# A nanobody against a bacterial DUF370 protein

The nanobody covers a mixed surface on a bacterial DUF370 domain-containing protein: a long loop of charged and hydrophobic residues, bordered by shorter loops, strands and helices. All structures and binding effects described here are computed predictions, not measurements.

Target sequence: MFLHLGADMVVPLRDVISITDLKSAQSGINSEFLKKMRDEKRIFDISENDPKSFIITTNKVYLSAISSLTLKKRAGHFQIYENI

Starting nanobody: DVQLVESGGGLVQAGGSLRLSCAASGFTISDYNMYWGRQAPGKGREWVSGIPWDDDGTAYASSVKGRFTISRDNAKNTLYLQMNNLKPEDTALYYCAREKENSDSYYGDEGVHWGQGTQVTVSS

Backbone model:
């Protein structure tokens, strides 16, 4: 099963760790994480200059133009929470 | 020391093809996410395509999907954009880009090094 992230990009759903709204991510702890991932060249930007969400996978982070709500609906039962 | 030099632009009739090249120097192209963007007269710069450092998936704007193909040749340190079935609305200055290191920007023009661009003009 695959998740379509926009810009003709799909990822295996099993590789998706989290889906987060970018506005929420730009405040607090998530902004430091995104800066670190950018500095380590692990963010692949496919947002077409209109980023709305970021998607953490097992090997890279994507910036997407598709809202986190829409992506979660596409994933069906997928939740943004990781099991501890 | 980072340089990106685009070439391969020109005048072409609608329905035609061009292949753009971006010769990179001062860095190893396979270590970075690489992108193509374009800017038409009177418009802002538009993201066109991207290829991640690990070559695991290529991405395309909806306006060029199925017509453009991004690739790179790591031995030549060169990025390519194959453009097929060109339309007048593809007329623009085309830029390649490498993401910046240690940037405070997550995306957009401030997060990348841009080349000087190569002009593509598609006549009807």
């Amino acid at each position: 099963m695959f998740l379509h992230l926009g810009a003709d990009m799909v990822v295996p759903l099993r590789d998706v760790i989290s889906i987060t709204d970018l506005k929420s991510a730009q405040s607090g702890i998530n902004s430091e994480f995104l800066k670190k991932m950018r500095d380590e060249k692990r963010i692949f930007d496919i947002s077409e200059n209109d980023p709305k969400s970021f998607i953490i996978t097992t090997n890279k982070v994507y910036l997407s133009a598709i809202s986190s709500l829409t992506l979660k609906k596409r994933a069906g039962h997928f939740q943004i929470y990781e099991n501890i | 020391d980072v340089q990106l030099v685009e070439s391969g632009g020109g005048l072409v009739q609608a329905g035609g093809s061009l292949r753009l090249s971006c010769a990179a120097s001062g860095f190893t192209i396979s270590d970075y996410n690489m992108y193509w963007g374009r800017q038409a007269p009177g418009k802002g710069r538009e993201w066109v395509s991207g290829i991640p450092w690990d070559d695991d998936g290529t991405a395309y704007a909806s306006s060029v999907k199925g017509r453009f193909t991004i690739s790179r040749d790591n031995a030549k340190n060169t990025l390519y954009l194959q453009m097929n079935n060109l339309k007048p609305e593809d007329t623009a200055l085309y830029y390649c880009a490498r993401e910046k290191e240690n940037s405070d920007s997550y995306y957009g023009d401030e997060g990348v090094h841009w080349g000087q661009g190569t002009q593509v003009t598609v006549s009807s």

Numbering is sequential along each chain and follows no antibody scheme. All mutations are in the binder, whose three variable loops are CDR1 to CDR3. Each mutant is compared with the parent, the best design so far.

## The CDR2 face and the base of CDR3

Phenylalanine in place of Ala59, with aspartate in place of Gly111, is predicted to be highly unfavorable. Ala59 in CDR2 rests against target Ala7, Phe44 and Ile46, while Gly111 in CDR3 has no lasting contact. The mutant cannot be placed reliably, but a ring may overfill the space a methyl group occupies.

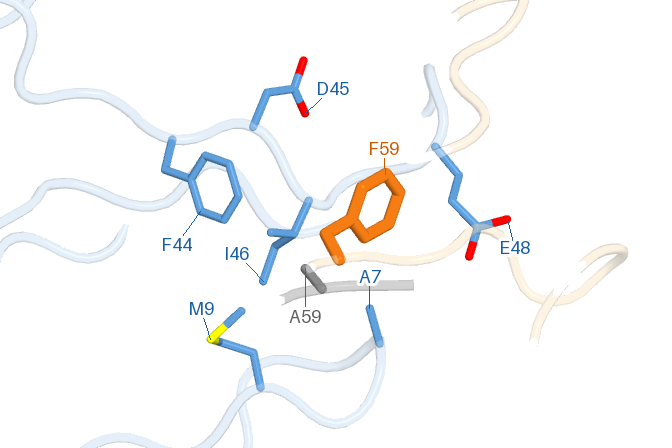
Phenylalanine (orange, new) in place of Ala59 (gray, old), with target Ala7, Phe44 and Ile46 in blue. Throughout, dashed lines are the polar contacts of just the one model drawn; the text counts only contacts that most of the models share.

Valine in place of Ala59 leaves the nanobody a far weaker binder in the model. No convincing complex forms. Even a small branched side chain seems too large beside target Phe44 and Ile46, despite its suitable hydrophobicity.

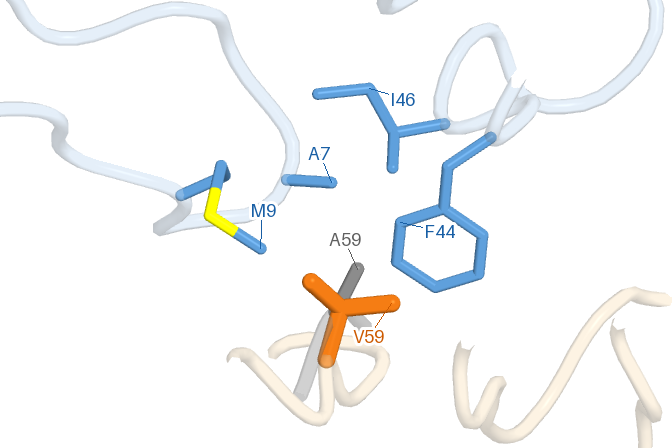
Valine in place of Ala59, beside target Ala7, Met9, Phe44 and Ile46.

The computed verdict on aspartate in place of Gly111 is essentially unchanged binding. Neither residue holds the target steadily, although some contacts shift elsewhere. This points to Phe59 as the earlier liability. Gly111 stays.

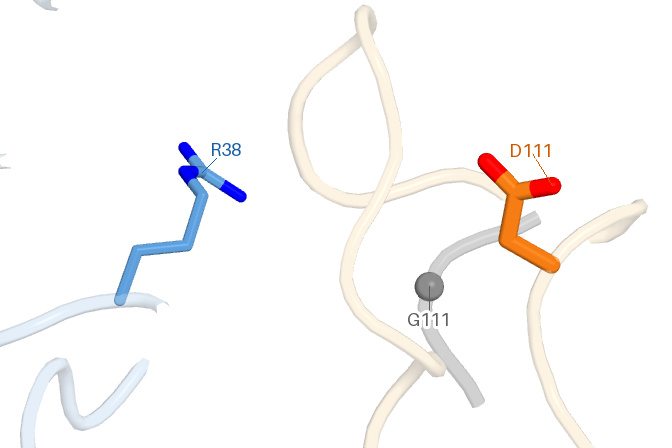
Aspartate in place of Gly111, with target Arg38.

## Around the target's Phe44 and Lys60

Valine in place of Pro52, isoleucine in place of Asp104 and phenylalanine in place of Tyr106 are together predicted to be very unfavorable. In the parent, Pro52 lies against target Phe44 and Lys60, Tyr106 hydrogen-bonds to the backbone of target Ser31, and Asp104 has no steady partner. Losing the proline ring or tyrosine hydroxyl could matter, but the mutant's geometry is uncertain.

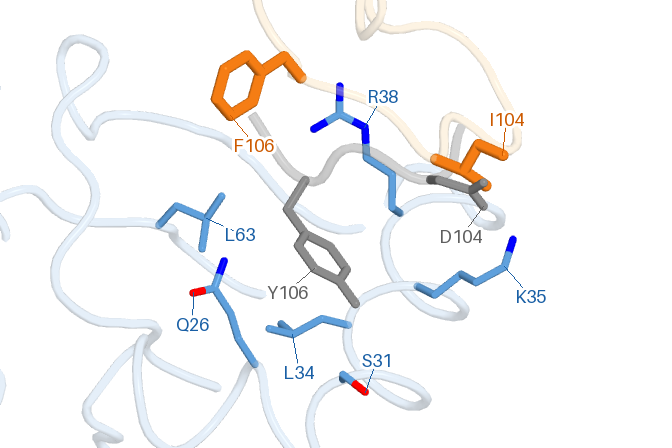
Phenylalanine and isoleucine in place of Tyr106 and Asp104, overlaid on the parent near target Ser31, Leu34 and Arg38.

Phenylalanine in place of Tyr35, with serines in place of Asp54 and Gly57, leaves a much weaker predicted binder with no dependable placement. Phenylalanine lacks the hydroxyl that Tyr35 in CDR1 offers the backbone of target Asp45, and serine cannot reproduce Asp54's salt bridge to target Lys60. Gly57 only grazes target Met9 and Phe44.

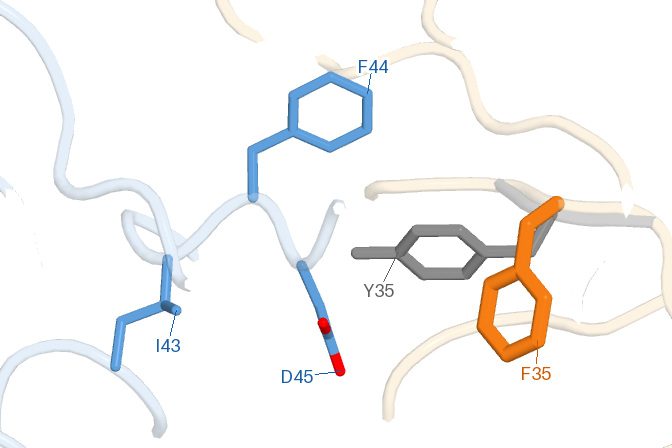
Phenylalanine in place of Tyr35, overlaid on the parent near target Phe44 and Asp45.

The modelled verdict on tryptophan in place of Asp54 and arginine in place of Gly108 is sharply reduced binding. Asp54's bonds to target Asn59 and Lys60 are a plausible loss, whereas Gly108 merely brushes target Asp45 and Asn49. Where the new side chains sit is unresolved.

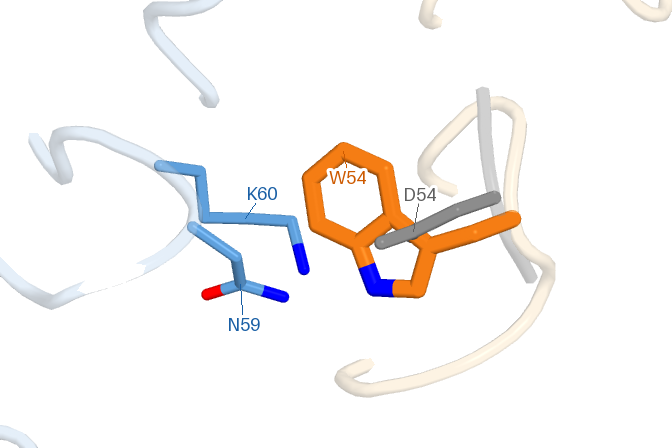
Tryptophan in place of Asp54, overlaid on the parent near target Asn59 and Lys60.

Tyrosine in place of Gly50, with valines in place of Ala59 and Tyr106, is computed to be strongly unfavorable. No clear binding mode emerges. A ring at position 50 may crowd target Phe44, which glycine just reaches, but Val59 alone already causes a large predicted loss.

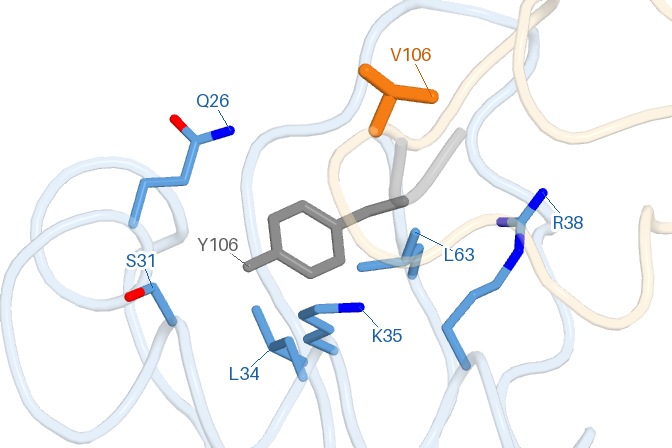
Valine in place of Tyr106, overlaid on the parent near target Ser31 and Leu34.

Glutamate in place of Pro52 and valine in place of Tyr107 leave a far weaker binder in the calculation, with no settled orientation. Glutamate may bring charge against target Phe44, where proline packs. Valine lacks the reach and hydroxyl with which Tyr107 touches target Leu22, Pro51 and Leu63 and bonds to target Gln26.

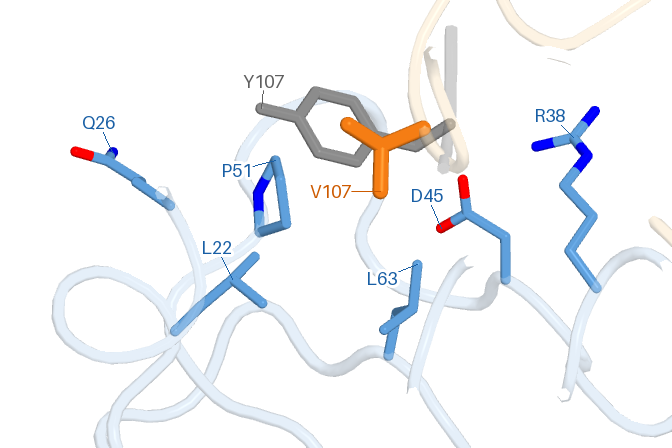
Valine in place of Tyr107, with target Leu22, Gln26, Pro51 and Leu63.

The predicted verdict on asparagine in place of Tyr35 and tyrosine in place of Lys100 is greatly reduced binding. The complex is poorly defined. Lys100 has no steady partner, so suspicion falls on losing Tyr35's ring from target Phe44 and Asp45.

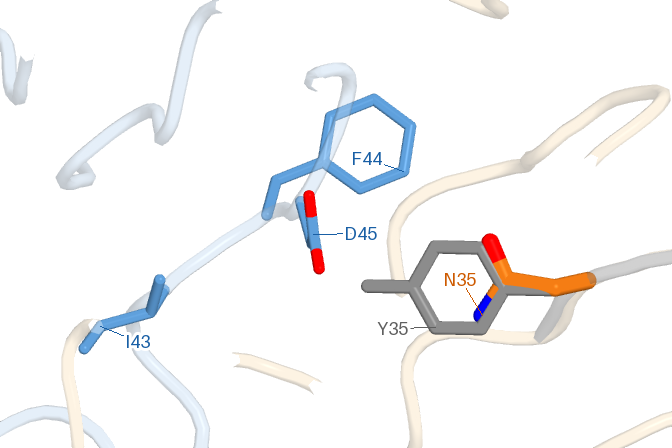
Asparagine in place of Tyr35, overlaid on the parent near target Phe44 and Asp45.

## CDR3 between the target's helices and long loop

Tyrosine in place of Gly57, tryptophan in place of Asp104 and serine in place of Tyr106 are predicted to be unfavorable. Tyr57 meets target Met9, Trp104 covers target Leu22 and Leu34, and Ser106 bonds through its backbone to target Asp45. However, binder Pro52 and Trp53 both lose their packing against target Lys60, and Trp53 also leaves target Arg42. These losses may outweigh the gains.

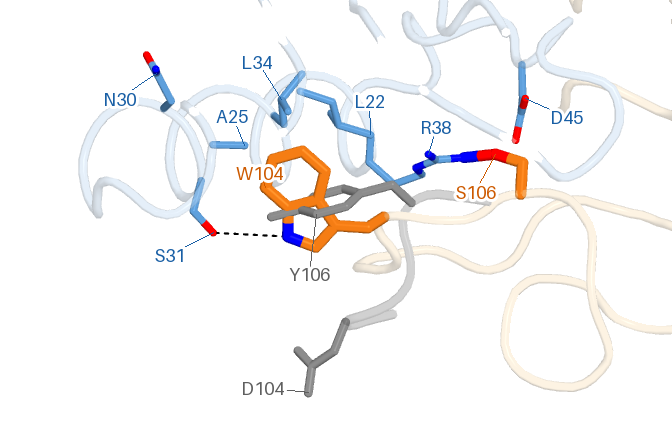
Serine and tryptophan in place of Tyr106 and Asp104, with the parent overlaid, near target Leu22, Leu34 and Asp45.

Phenylalanine in place of Gly108 leaves the nanobody a far stronger predicted binder. Where glycine hardly reaches target Asp45 and Asn49, phenylalanine packs against both and makes a backbone hydrogen bond to the latter. Binder Asp109 also gains a backbone bond to target Asn49, and binder Tyr106 settles on target Leu22 and Leu63 as Tyr107 releases the latter. The ring probably fills unused space and steadies CDR3, since even polar residues offer packing surface. This mutant becomes the parent.

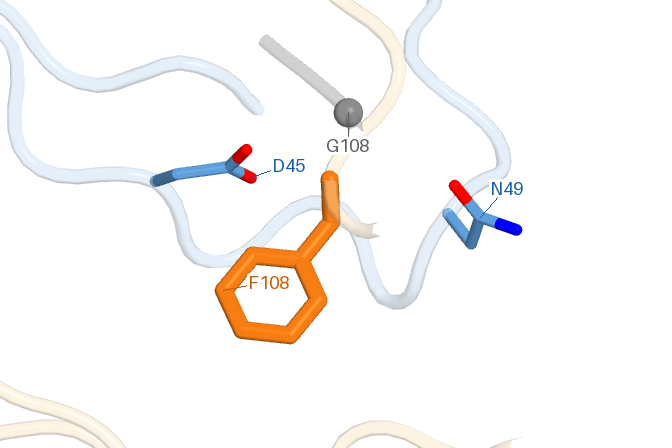
Phenylalanine in place of Gly108, beside target Asp45 and Asn49.

The computed verdict on glycine in place of Asp55 and aspartate in place of Tyr107 is improved binding. Position 55 has no steady contact either way, and position 107 trades packing on target Pro51 for a glancing touch of target Asn49. Binder Asp104 gains a backbone bond to target Arg38, but binder Asp56 loses its salt bridge to target Lys60, and Asp109 its bond to target Asn49. The contacts do not readily explain the gain. Both mutations carry forward.

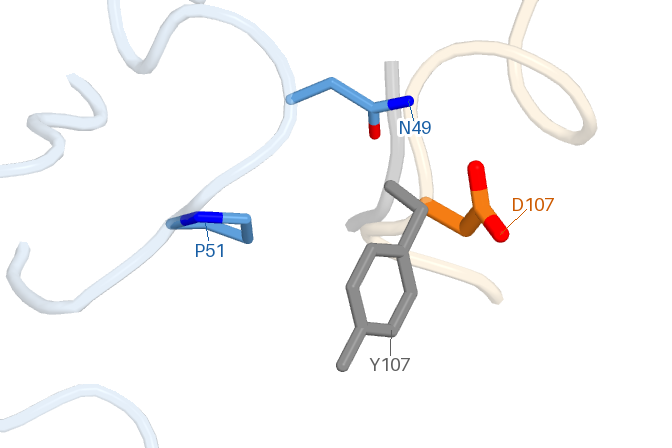
Aspartate in place of Tyr107, beside target Asn49 and Pro51.

## The Lys60 and Asn49 flanks of the target

Methionine in place of Gly50 and threonine in place of Asp54 are modelled as very unfavorable. The mutant has no trustworthy placement. Crowding at target Phe44 and losing the salt bridge to target Lys60 are both plausible causes.

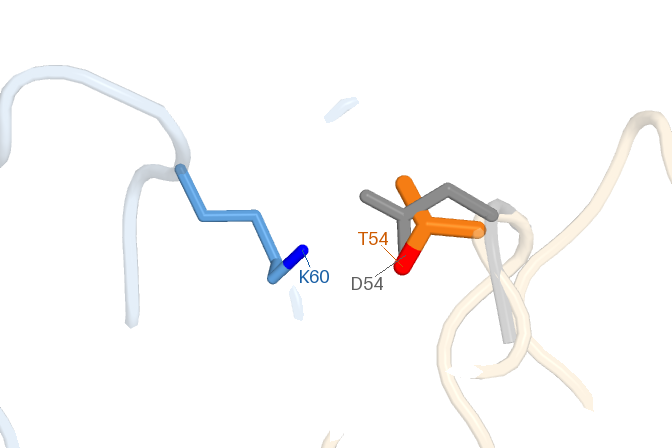
Threonine in place of Asp54, overlaid on the parent near target Lys60.

Asparagine in place of Asp109 leaves a binder predicted to be about equally good. Both residues only skim target Asn49, so the charge seems unimportant in this setting. The parent stays.

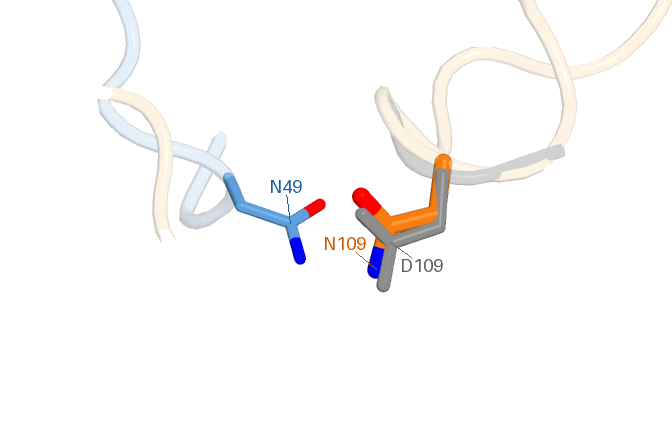
Asparagine in place of Asp109, beside target Asn49.

The predicted verdict on tryptophan in place of Pro52 is severely reduced binding. No credible complex results. Proline fits against target Phe44 and Lys60 and restricts the CDR2 backbone, and a bulky indole probably serves neither role.

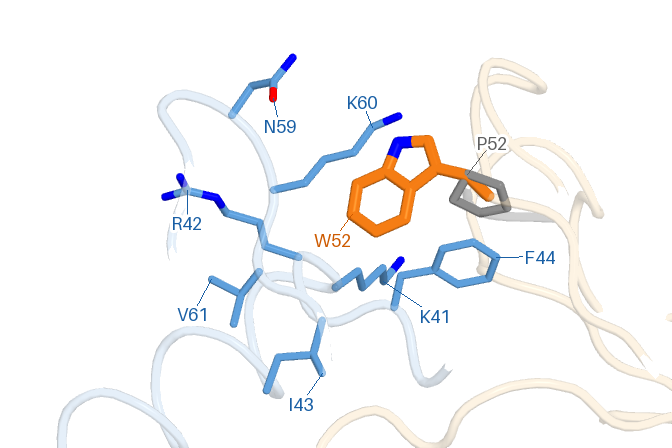
Tryptophan in place of Pro52, with target Arg42, Phe44 and Lys60.

Lysine in place of Tyr32, tyrosine in place of Asp107 and asparagine in place of Asp109 are together predicted to be favorable. The restored Tyr107 lies against target Asn49 and Pro51, and Asn109 now packs on target Asn49 and bonds to it through the backbone. Position 32 releases target Lys41, which gains backbone hydrogen bonds from binder Lys100 and Glu101. Asn109 alone is neutral, so the gain appears to need at least one companion mutation. All three enter the parent.

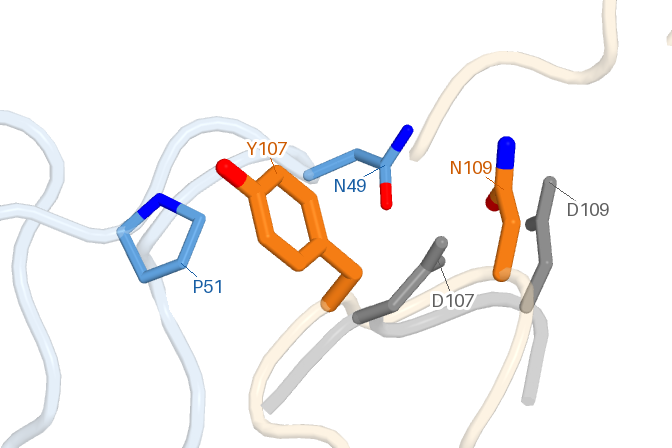
Tyrosine and asparagine in place of Asp107 and Asp109, beside target Asn49 and Pro51.

Glycine in place of Phe108 and aspartate in place of Asn109 leave a much weaker binder in the model. Gly108 makes a backbone bond to target Asp45, but the packing and hydrogen bonds around target Asn49 largely vanish. Binder Trp47 also loses target Asp45 and Ile46, suggesting that this part of CDR3 supports the neighboring framework contacts.

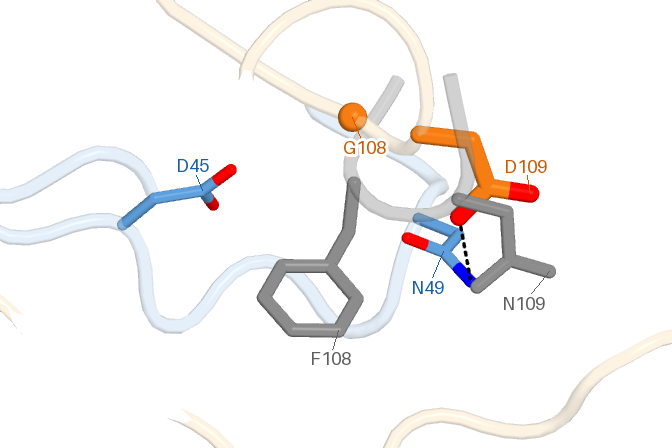
Glycine and aspartate in place of Phe108 and Asn109, beside target Asp45 and Asn49.

The computed verdict on leucines in place of Tyr107 and Phe108 is greatly reduced binding. Leu107 only grazes target Leu22 and Pro51, and Leu108 has no lasting contact. Hydrophobicity alone seems insufficient where the flat rings cover target Asp45, Asn49 and Pro51.

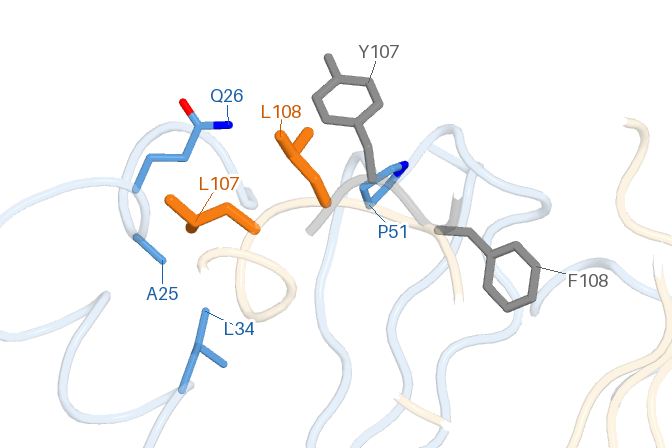
Leucines in place of Tyr107 and Phe108, with the parent overlaid, near target Gln26, Leu34 and Pro51.

Tyrosine in place of Asp54 and glutamate in place of Ser105 are predicted to be highly unfavorable. The mutant's position on the target is uncertain. Tyrosine removes the charge that pairs with target Lys60, and glutamate may disturb Ser105's backbone bond to target Arg38.

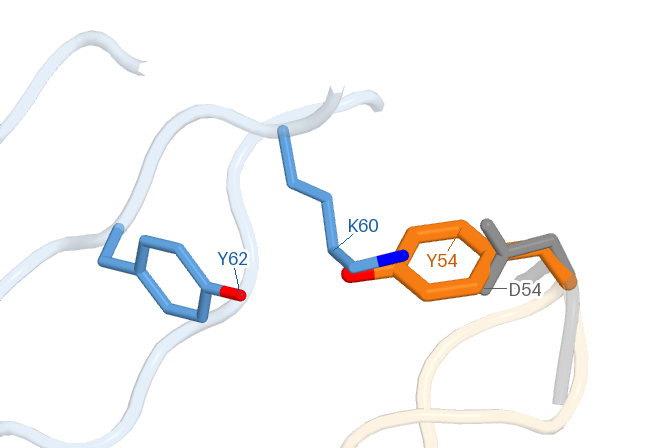
Tyrosine in place of Asp54, overlaid on the parent near target Lys60 and Tyr62.

## The whole interface

The best design differs from the start by Lys32, Gly55, Phe108 and Asn109. It is predicted to bind far better, with a confidently modelled interface.

Best design: DVQLVESGGGLVQAGGSLRLSCAASGFTISDKNMYWGRQAPGKGREWVSGIPWDGDGTAYASSVKGRFTISRDNAKNTLYLQMNNLKPEDTALYYCAREKENSDSYYFNEGVHWGQGTQVTVSS

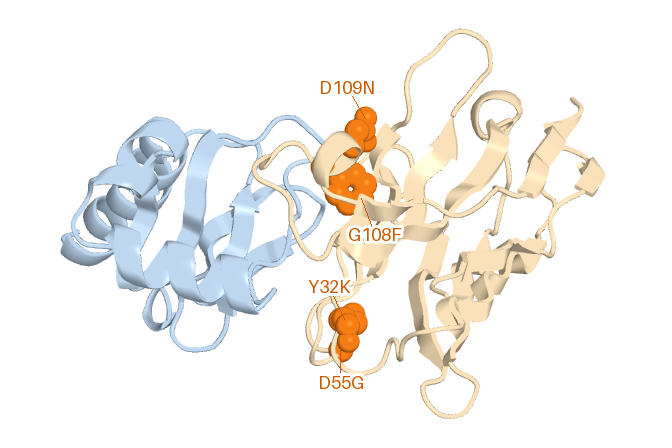
The whole complex, with the target pale blue, the binder pale orange and side chains that differ from the start as orange spheres.

The predictions favor a close fit around target Phe44, supplied by binder Asn33, Tyr35, a compact Pro52 and a small Ala59. They also favor aspartate at binder position 54 opposite target Lys60, although its replacements, like those of Tyr35, always come with other mutations.

In CDR3, the clearest preference is an aromatic ring at 108 against target Asp45 and Asn49. Binder Tyr106 covers the hydrophobic patch around target Leu22 and Leu63, while backbone bonds hold target Arg38 and Lys41. Binder Tyr107 and Asn109 add contact at target Asn49, though an improved mutant also carries aspartate at both positions. The predictions disfavor extra bulk at binder positions 52 and 59, and possibly 50, as well as exchanging both rings at 107 and 108 for leucine.